Target, an Apple domain-containing protein from Penicillium brevicompactum: MPSIYASVFLATALALSGAQASSECYQSVHNSTMGFFSGAAFSFSYEVQTAADCLNWCGSLEKCQAWLYVGTECDLYRTAPLSVAEIPGFTLGACV

Starting antibody Fv: VH: EVQLQQSGAELVKAGASVKLSCPASGLKEDFNYMHWVKQRPEQGLEWIGRIIEVFGYVKFDPKFQGKATITADTSSNTAYLQLSSLTSEDTAVYYCARIGGNNLAYWGQGTTLTVSS VL: DIQMTQSSSSFSVSLGDRVTITCKATEDIEDQAAWYQQKPGSAPRLLISGASNLHTGVPSRFSGSGSGKDYTLSITSLQTEDVATYYCQQNHSLPMTFGGGTKLEIK

Structure prediction before any mutation:
């Protein structure tokens, strides 16, 4: 017999609404844009072949809210950037 | 194939600055990254930071922020590590290194820095 | 920062021994562990990447294993040229960090 989870939906709907907006920011792609973050990347790789691969990697991780891509380096962040700048070679995935 | 020939040993007084060089050959990528690693006797290996040579963009381990400056000259394929306000804790061997895949596969022979009082 | 701990600073070993060196991370590093060999007066040499991938030119008596926070380097038949200090490293998060090293000494 499946358990009843109806009462959880009301409380989590408010939390999910806020979390949903924050967690989808990684899909907002900004070319030629660098982000400046308050903390270090929680994960990185030098073997990421495209910005899309960097985006998809971030999207596979619940804690990833932003990513920064340059060359073949992909850096993943738990927070939105504090500020951004137009800088050739960087691609940023974040709400700005 | 990648070769890193670091500059020779340095003996420098406390309080001064020093600039170590790492000329490279055999480079194969459009984007080149140079890493710097410190090794003190009995204290192992510490990553200092890396530069994206074509852009000059640098990241540091926070504990080296303000101590180290990393630069590159792409016309000579040379990266530099400058250390300021030298103390006895800066006495170490300094390596430049490059990634192969996702790891530091190519290392210079190291430059020994001795800081005297 | 992710700390990498090698619990033994040295081992006394004999030629032909099977040697296992362990390394523990403070966080899950998702198999992003490397092992380096360093002989006195020389730069570190990459042995293992991605926890278990043998780097080109490294003898097959070296192997790596582990997952999550716990990783090992094994040497199945120790030779004289294997007497060195061995470092683990995580390349999962910045800053990259190294273990304190494990020195192998002939008894």
């Amino acid at each position: 017999m499946p358990s009843i989870y109806a009462s959880v939906f009301l409380a989590t709907a408010l939390a999910l609404s806020g979390a949903q907006a924050s967690s989808e920011c990684y899909q907002s792609v900004h070319n030629s844009t660098m982000g400046f973050f308050s903390g270090a990347a929680f994960s990185f790789s030098y073997e990421v072949q495209t910005a899309a691969d960097c985006l998809n990697w971030c999207g596979s991780l619940e804690k990833c809210q932003a990513w920064l891509y340059v060359g073949t380096e992909c850096d993943l962040y738990r927070t939105a950037p504090l500020s951004v700048a137009e800088i050739p070679g960087f691609t940023l995935g974040a709400c700005v | 194939e990648v070769q890193l020939q670091q500059s020779g040993a340095e003996l420098v007084k406390a309080g001064a600055s020093v600039k170590l060089s790492c000329p490279a050959s055999g480079l194969k990528e459009d984007f080149n990254y140079m890493h710097w690693v410190k090794q003190r006797p009995e204290q192992g290996l510490e990553w200092i930071g890396r530069i994206i040579e074509v852009f000059g963009y640098v990241k540091f381990d926070p504990k080296f922020q303000g101590k180290a400056t990393i630069t590159a000259d792409t016309s000579s394929n040379t990266a530099y590590l400058q250390l300021s306000s030298l103390t006895s804790e800066d006495t170490a061997v300094y390596y430049c290194a490059r990634i192969g895949g996702n790891n530091l596969a190519y290392w210079g022979q190291g430059t020994t820095l001795t800081v005297s009082s | 920062d992710i700390q990498m701990t090698q619990s033994s600073s040295s081992f006394s070993v004999s030629l032909g021994d099977r040697v296992t060196i362990t390394c523990k991370a403070t966080e899950d590093i998702e198999d992003q562990a490397a092992w380096y060999q360093q002989k006195p007066g020389s730069a570190p040499r990459l042995l293992i990447s991605g926890a278990s991938n043998l780097h080109t030119g490294v003898p097959s008596r070296f192997s790596g294993s582990g997952s999550g926070k716990d990783y090992t380097l094994s040497i199945t038949s120790l030779q004289t040229e294997d007497v060195a200090t061995y470092y683990c490293q995580q390349n999962h998060s910045l800053p990259m960090t190294f273990g304190g090293g494990t020195k192998l000494e002939i008894k």

The site spanned several target strands and loops, mixing aromatic residues (F42, F44, Y46, F90) with acidic ones (E47, E73, D75). VL CDR3 lay along target F42 to F44, while VH surrounded target Y46, covered V70 and F90, and formed salt bridges with E73 and D75. Residues are numbered sequentially along each chain.

All structures and binding outcomes here were computed rather than measured. Each round edited the best design so far, called the parent sequence.

## Round 1: VL M96Q

After VL M96Q, the binder showed parity in predicted affinity with the parent sequence. The CDR3 methionine had packed against target F44. Glutamine kept that contact and added a hydrogen bond to target Y46, perhaps offset by the cost of burying an amide. The edit was not kept.

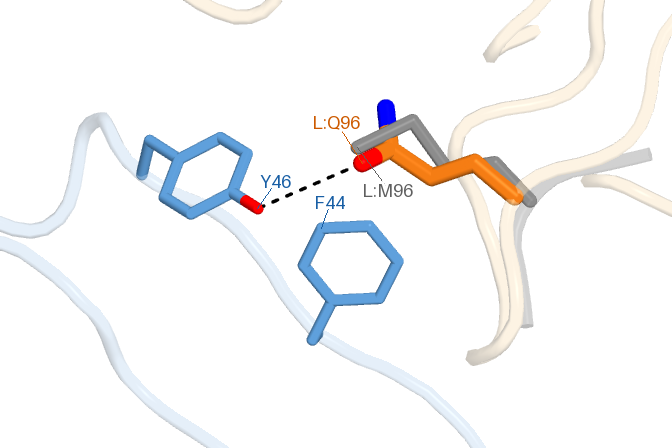
VL M96Q beside target F44 and Y46, with the old side chain in gray, the new one in orange and target residues in blue. Dashes in these pictures mark polar contacts in a single prediction; the text counts only contacts that most of the models share.

## Round 2: VH I52L + VL L94D

In the VH I52L + VL L94D variant, predicted binding was stronger than in the parent sequence. VH L52 in CDR2 still touched target V70, and VL D94 in CDR3 still touched target F44.

The differences lay nearby. VH Y33 exchanged hydrogen bonds to the backbone of target V70 and T72 for one to E73. VL Q32 gained a hydrogen bond to the target F44 backbone, and VL S93 traded its bond to the target F42 backbone for packing against that residue. This rearrangement may explain the gain, but neither edit could be credited alone. Both were carried forward.

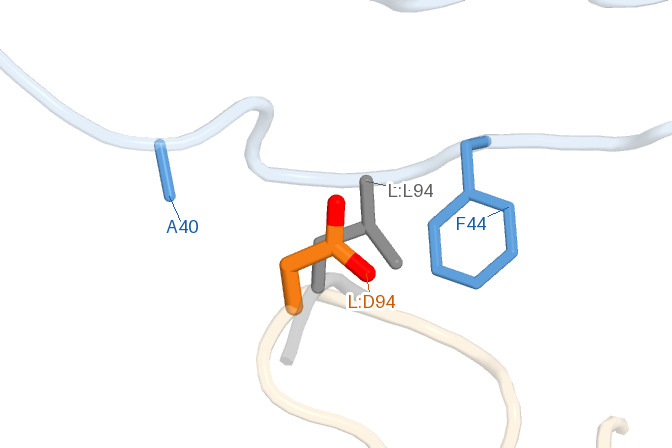
VL L94D beside target A40 and F44.

## Round 3: VH Y33D + VH Y57G

For variant VH Y33D + VH Y57G, predicted affinity was far lower than for the parent sequence. VH Y33 in CDR1 had packed against target Y46 and E73 and hydrogen-bonded to the latter, while VH Y57 in CDR2 had covered target M34, V70 and F90. The variant could not be placed reliably on the target. Losing two rings and introducing a negative charge near E73 were plausible causes, though inseparable here. Both edits were discarded.

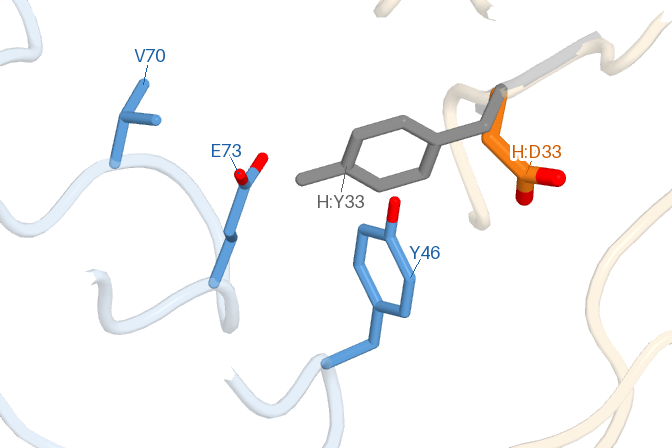
VH Y33D, overlaid on the parent pose, with target Y46, V70 and E73.

## Round 4: VH Y57V + VH I99Y

Here VH Y57V + VH I99Y sharply lowered predicted binding, and no dependable pose emerged. Valine may have been too short to span target M34, V70 and F90. Tyrosine may have crowded target Y46, against which VH I99 had packed from CDR3. Either change could have been responsible, and neither was kept.

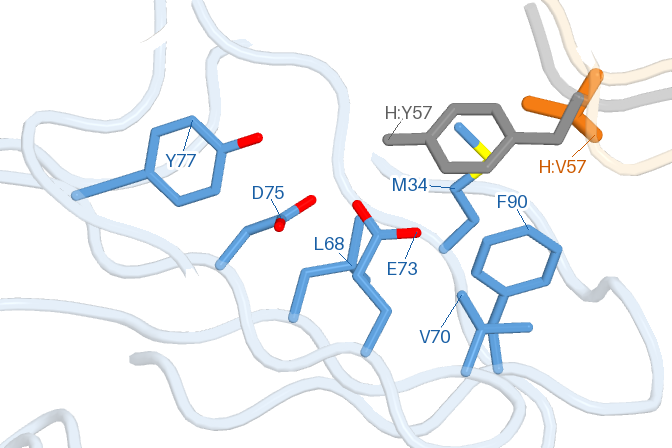
VH Y57V, overlaid on the parent pose, with target residues including M34, V70 and F90.

## Round 5: VL S93A

After VL S93A, the binder showed a gain in predicted affinity over the parent sequence. Serine at this CDR3 position had been packing against target F42 without hydrogen-bonding to the target. Alanine preserved the contact and removed a hydroxyl that was probably costly to shield from water.

VL D94 also gained a backbone-to-backbone hydrogen bond with target A41, and VH Y57 gained a hydrogen bond to target D75. The improvement came despite VL D94 now lying near the like charge of D75. The edit joined the parent sequence.

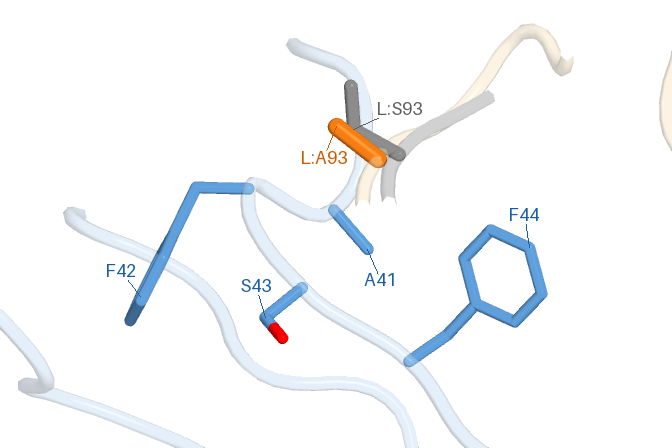
VL S93A beside target A41, F42, S43 and F44.

## Round 6: VH F55Y

In the VH F55Y variant, predicted binding was about as strong as in the parent sequence. The CDR2 phenylalanine had rested on target V70 and F90. Tyrosine kept both contacts, reached target I87 and P88, and hydrogen-bonded to the P88 backbone. These additions brought no clear benefit, possibly because the new bond merely replaced one to water. The parent sequence stood.

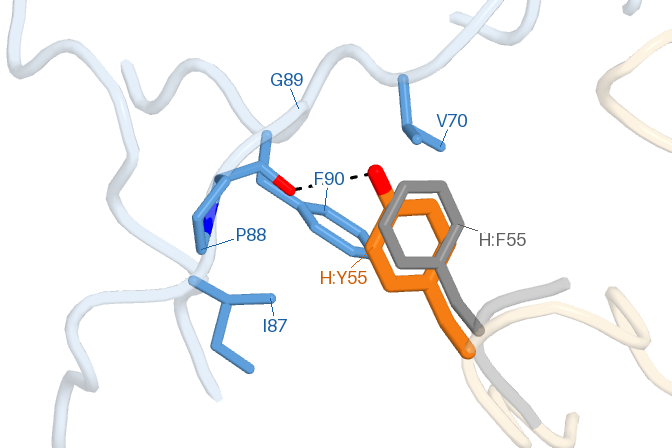
VH F55Y with target V70, I87, P88, G89 and F90.

## Round 7: VH Y33I

For variant VH Y33I, predicted affinity was far lower than for the parent sequence, and the model found no trustworthy pose. Isoleucine offered neither a ring to lay against target Y46 nor a hydroxyl for target E73. Since both aspartate and isoleucine lacked the tyrosine's shape and hydrogen-bond donor, those features appeared to matter more than hydrophobicity alone. The edit was dropped.

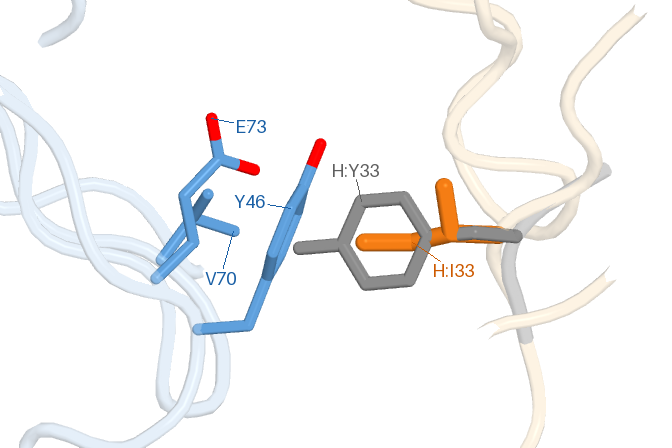
VH Y33I, overlaid on the parent pose, with target Y46, V70 and E73.

## Round 8: VL H92Y

Here VL H92Y kept predicted binding roughly steady. This CDR3 residue held target F44 through a backbone-to-backbone hydrogen bond, which survived the change of side chain. Tyrosine added packing and a backbone hydrogen bond with target S43, but VL Q32 lost its bond to F44 and VL A93 its contact with target F42. Gains and losses may have cancelled, and the edit was not adopted.

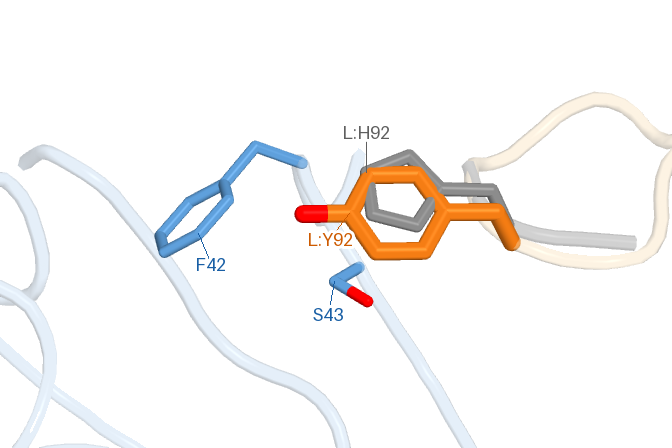
VL H92Y beside target F42 and S43.

## Round 9: VH Y33I + VL H92Y

After VH Y33I + VL H92Y, the binder showed a large loss in predicted affinity relative to the parent sequence. The pose shifted. VH I33 touched target Y46 but not E73, and VL Y92 touched target S43 without the backbone bond to F44. Contacts from VH F55 to target F90, VL Q32 to target F44 and VL A93 to target F42 also disappeared. Rounds 7 and 8 pointed to VH Y33I as the main cause. Neither edit was kept.

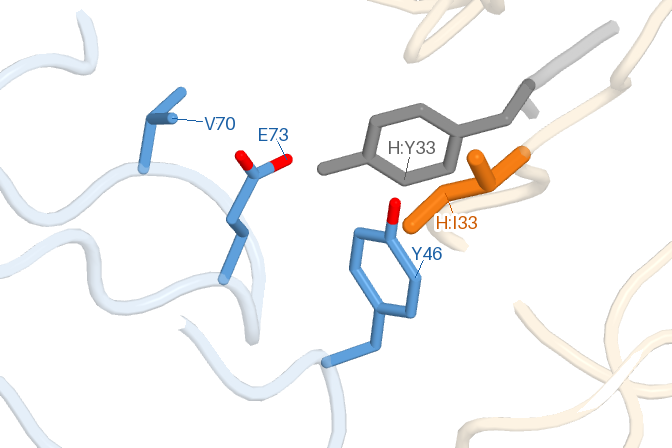
VH Y33I with target Y46, V70 and E73.

## Round 10: VH I99V

In the VH I99V variant, predicted binding was much weaker than in the parent sequence. Valine, one carbon smaller, still packed against target Y46, so the contacts did not explain the size of the loss. A close fit may have been required here. Isoleucine was retained.

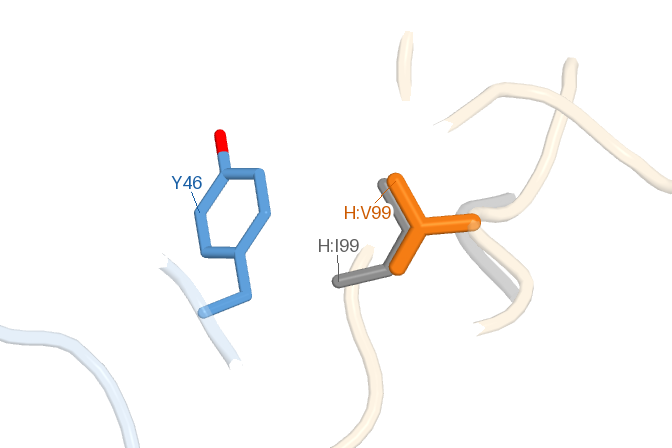
VH I99V beside target Y46.

## Round 11: VH F55Y + VL H92Y

For variant VH F55Y + VL H92Y, predicted affinity was similar to that of the parent sequence. VH Y55 again reached target I87 and the P88 backbone. VL Y92 again engaged target S43, while VL Q32 lost its bond to target F44. Two edits that had been neutral separately remained so together and were left out.

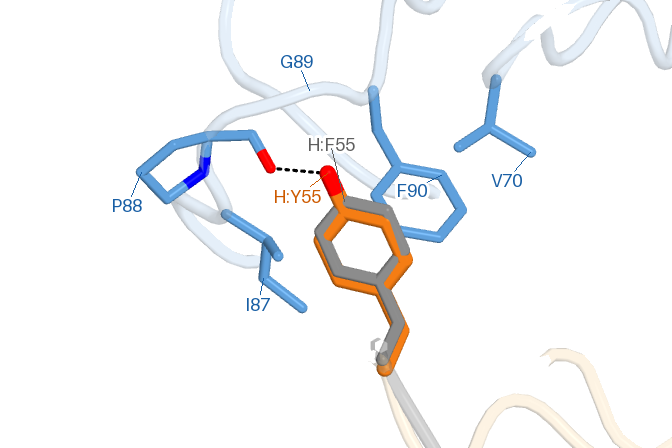
VH F55Y with target V70, I87, P88, G89 and F90.

## Round 12: VH H35Y + VL N91Y

Here VH H35Y + VL N91Y greatly lowered predicted binding and left the pose uncertain. VH H35 in CDR1 had packed against target Y46, whereas VL N91 in CDR3 had only grazed target F44. Both positions lay near the junction of VH and VL, where larger rings may not have fitted. The pair was discarded without separating their effects.

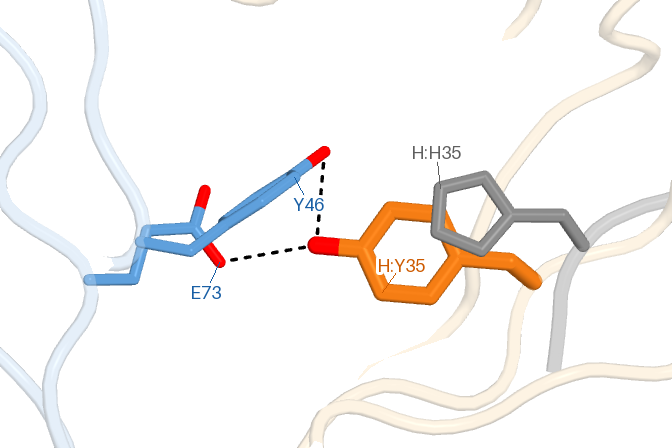
VH H35Y with target Y46 and E73.

## Round 13: VL Q32R

After VL Q32R, the binder showed parity in predicted affinity with the parent sequence. Like glutamine, the CDR1 arginine donated a hydrogen bond to the target F44 backbone. Its longer side chain also reached target W57, and VL H92 gained a hydrogen bond to target S43. Either donor seemed adequate, and glutamine stayed.

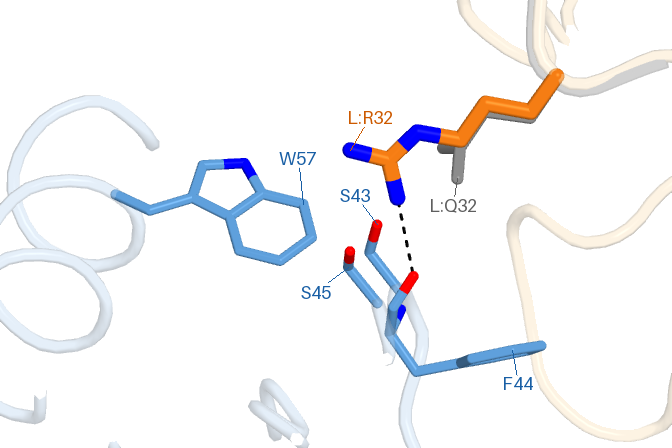
VL Q32R with target S43, F44, S45 and W57.

## Round 14: VH Y57R

In the VH Y57R variant, predicted binding was far weaker than in the parent sequence, with no reliable pose. Tyrosine had covered target M34, V70 and F90 while hydrogen-bonding to D75. Arginine could in principle have paired with D75, but, like glycine and valine, it lacked an aromatic ring for that nonpolar patch. The edit was rejected.

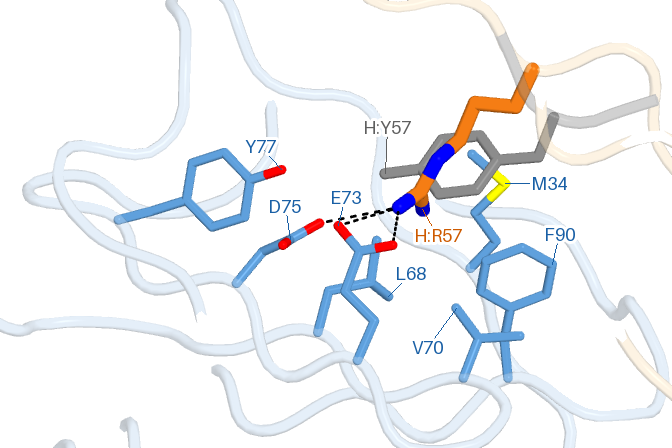
VH Y57R with target residues including M34, V70, D75 and F90.

## Round 15: VH K28S

For variant VH K28S, predicted affinity was similar to that of the parent sequence. Neither residue at this CDR1 position made lasting contact with the target. The hydrogen bond from VH Y57 to target D75 disappeared without evident cost, suggesting that this tyrosine contributed mainly through packing. The edit was not kept.

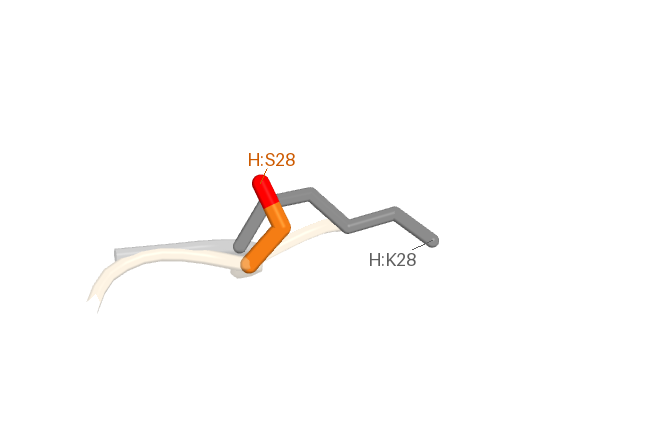
VH K28S, with no target residue close enough to be drawn.

## The resulting design

The best design, from round 5, carried VH I52L + VL S93A + VL L94D and was predicted to bind far better than the starting Fv.

Final sequence: VH: EVQLQQSGAELVKAGASVKLSCPASGLKEDFNYMHWVKQRPEQGLEWIGRILEVFGYVKFDPKFQGKATITADTSSNTAYLQLSSLTSEDTAVYYCARIGGNNLAYWGQGTTLTVSS VL: DIQMTQSSSSFSVSLGDRVTITCKATEDIEDQAAWYQQKPGSAPRLLISGASNLHTGVPSRFSGSGSGKDYTLSITSLQTEDVATYYCQQNHADPMTFGGGTKLEIK

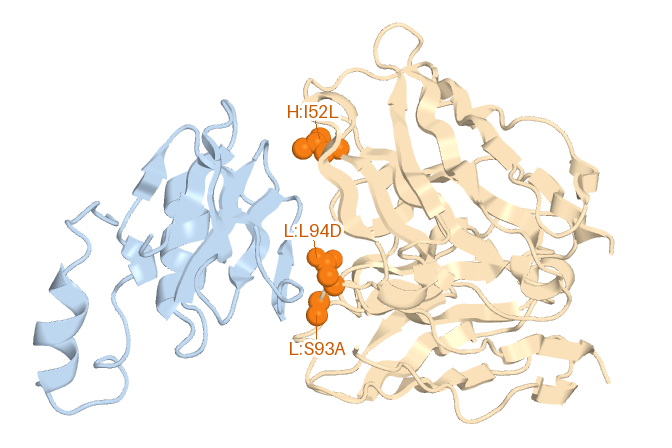
The final complex, with the target in pale blue, the binder in pale orange and side chains that differ from the start as orange spheres.

The predictions favored tyrosine at VH 33 against target Y46 and E73, tyrosine at VH 57 over target M34, V70 and F90, and isoleucine at VH 99 against Y46. Around these, the preferred design kept VH H35 beside Y46, VH L52 and F55 on V70, and positively charged VH R50 and K59 facing the acidic E73 and D75 patch.

In VL, the predictions favored a small nonpolar residue at 93 against target F42, with backbone hydrogen bonds from positions 92 and 94 to target F44 and A41. The alternatives tried at VH 28 and 55 and VL 32, 92 and 96 were tolerated, but extra contacts there brought no clear predicted gain. The changes to avoid were removing either central tyrosine, shortening VH I99, and enlarging VH 35 and VL 91 together.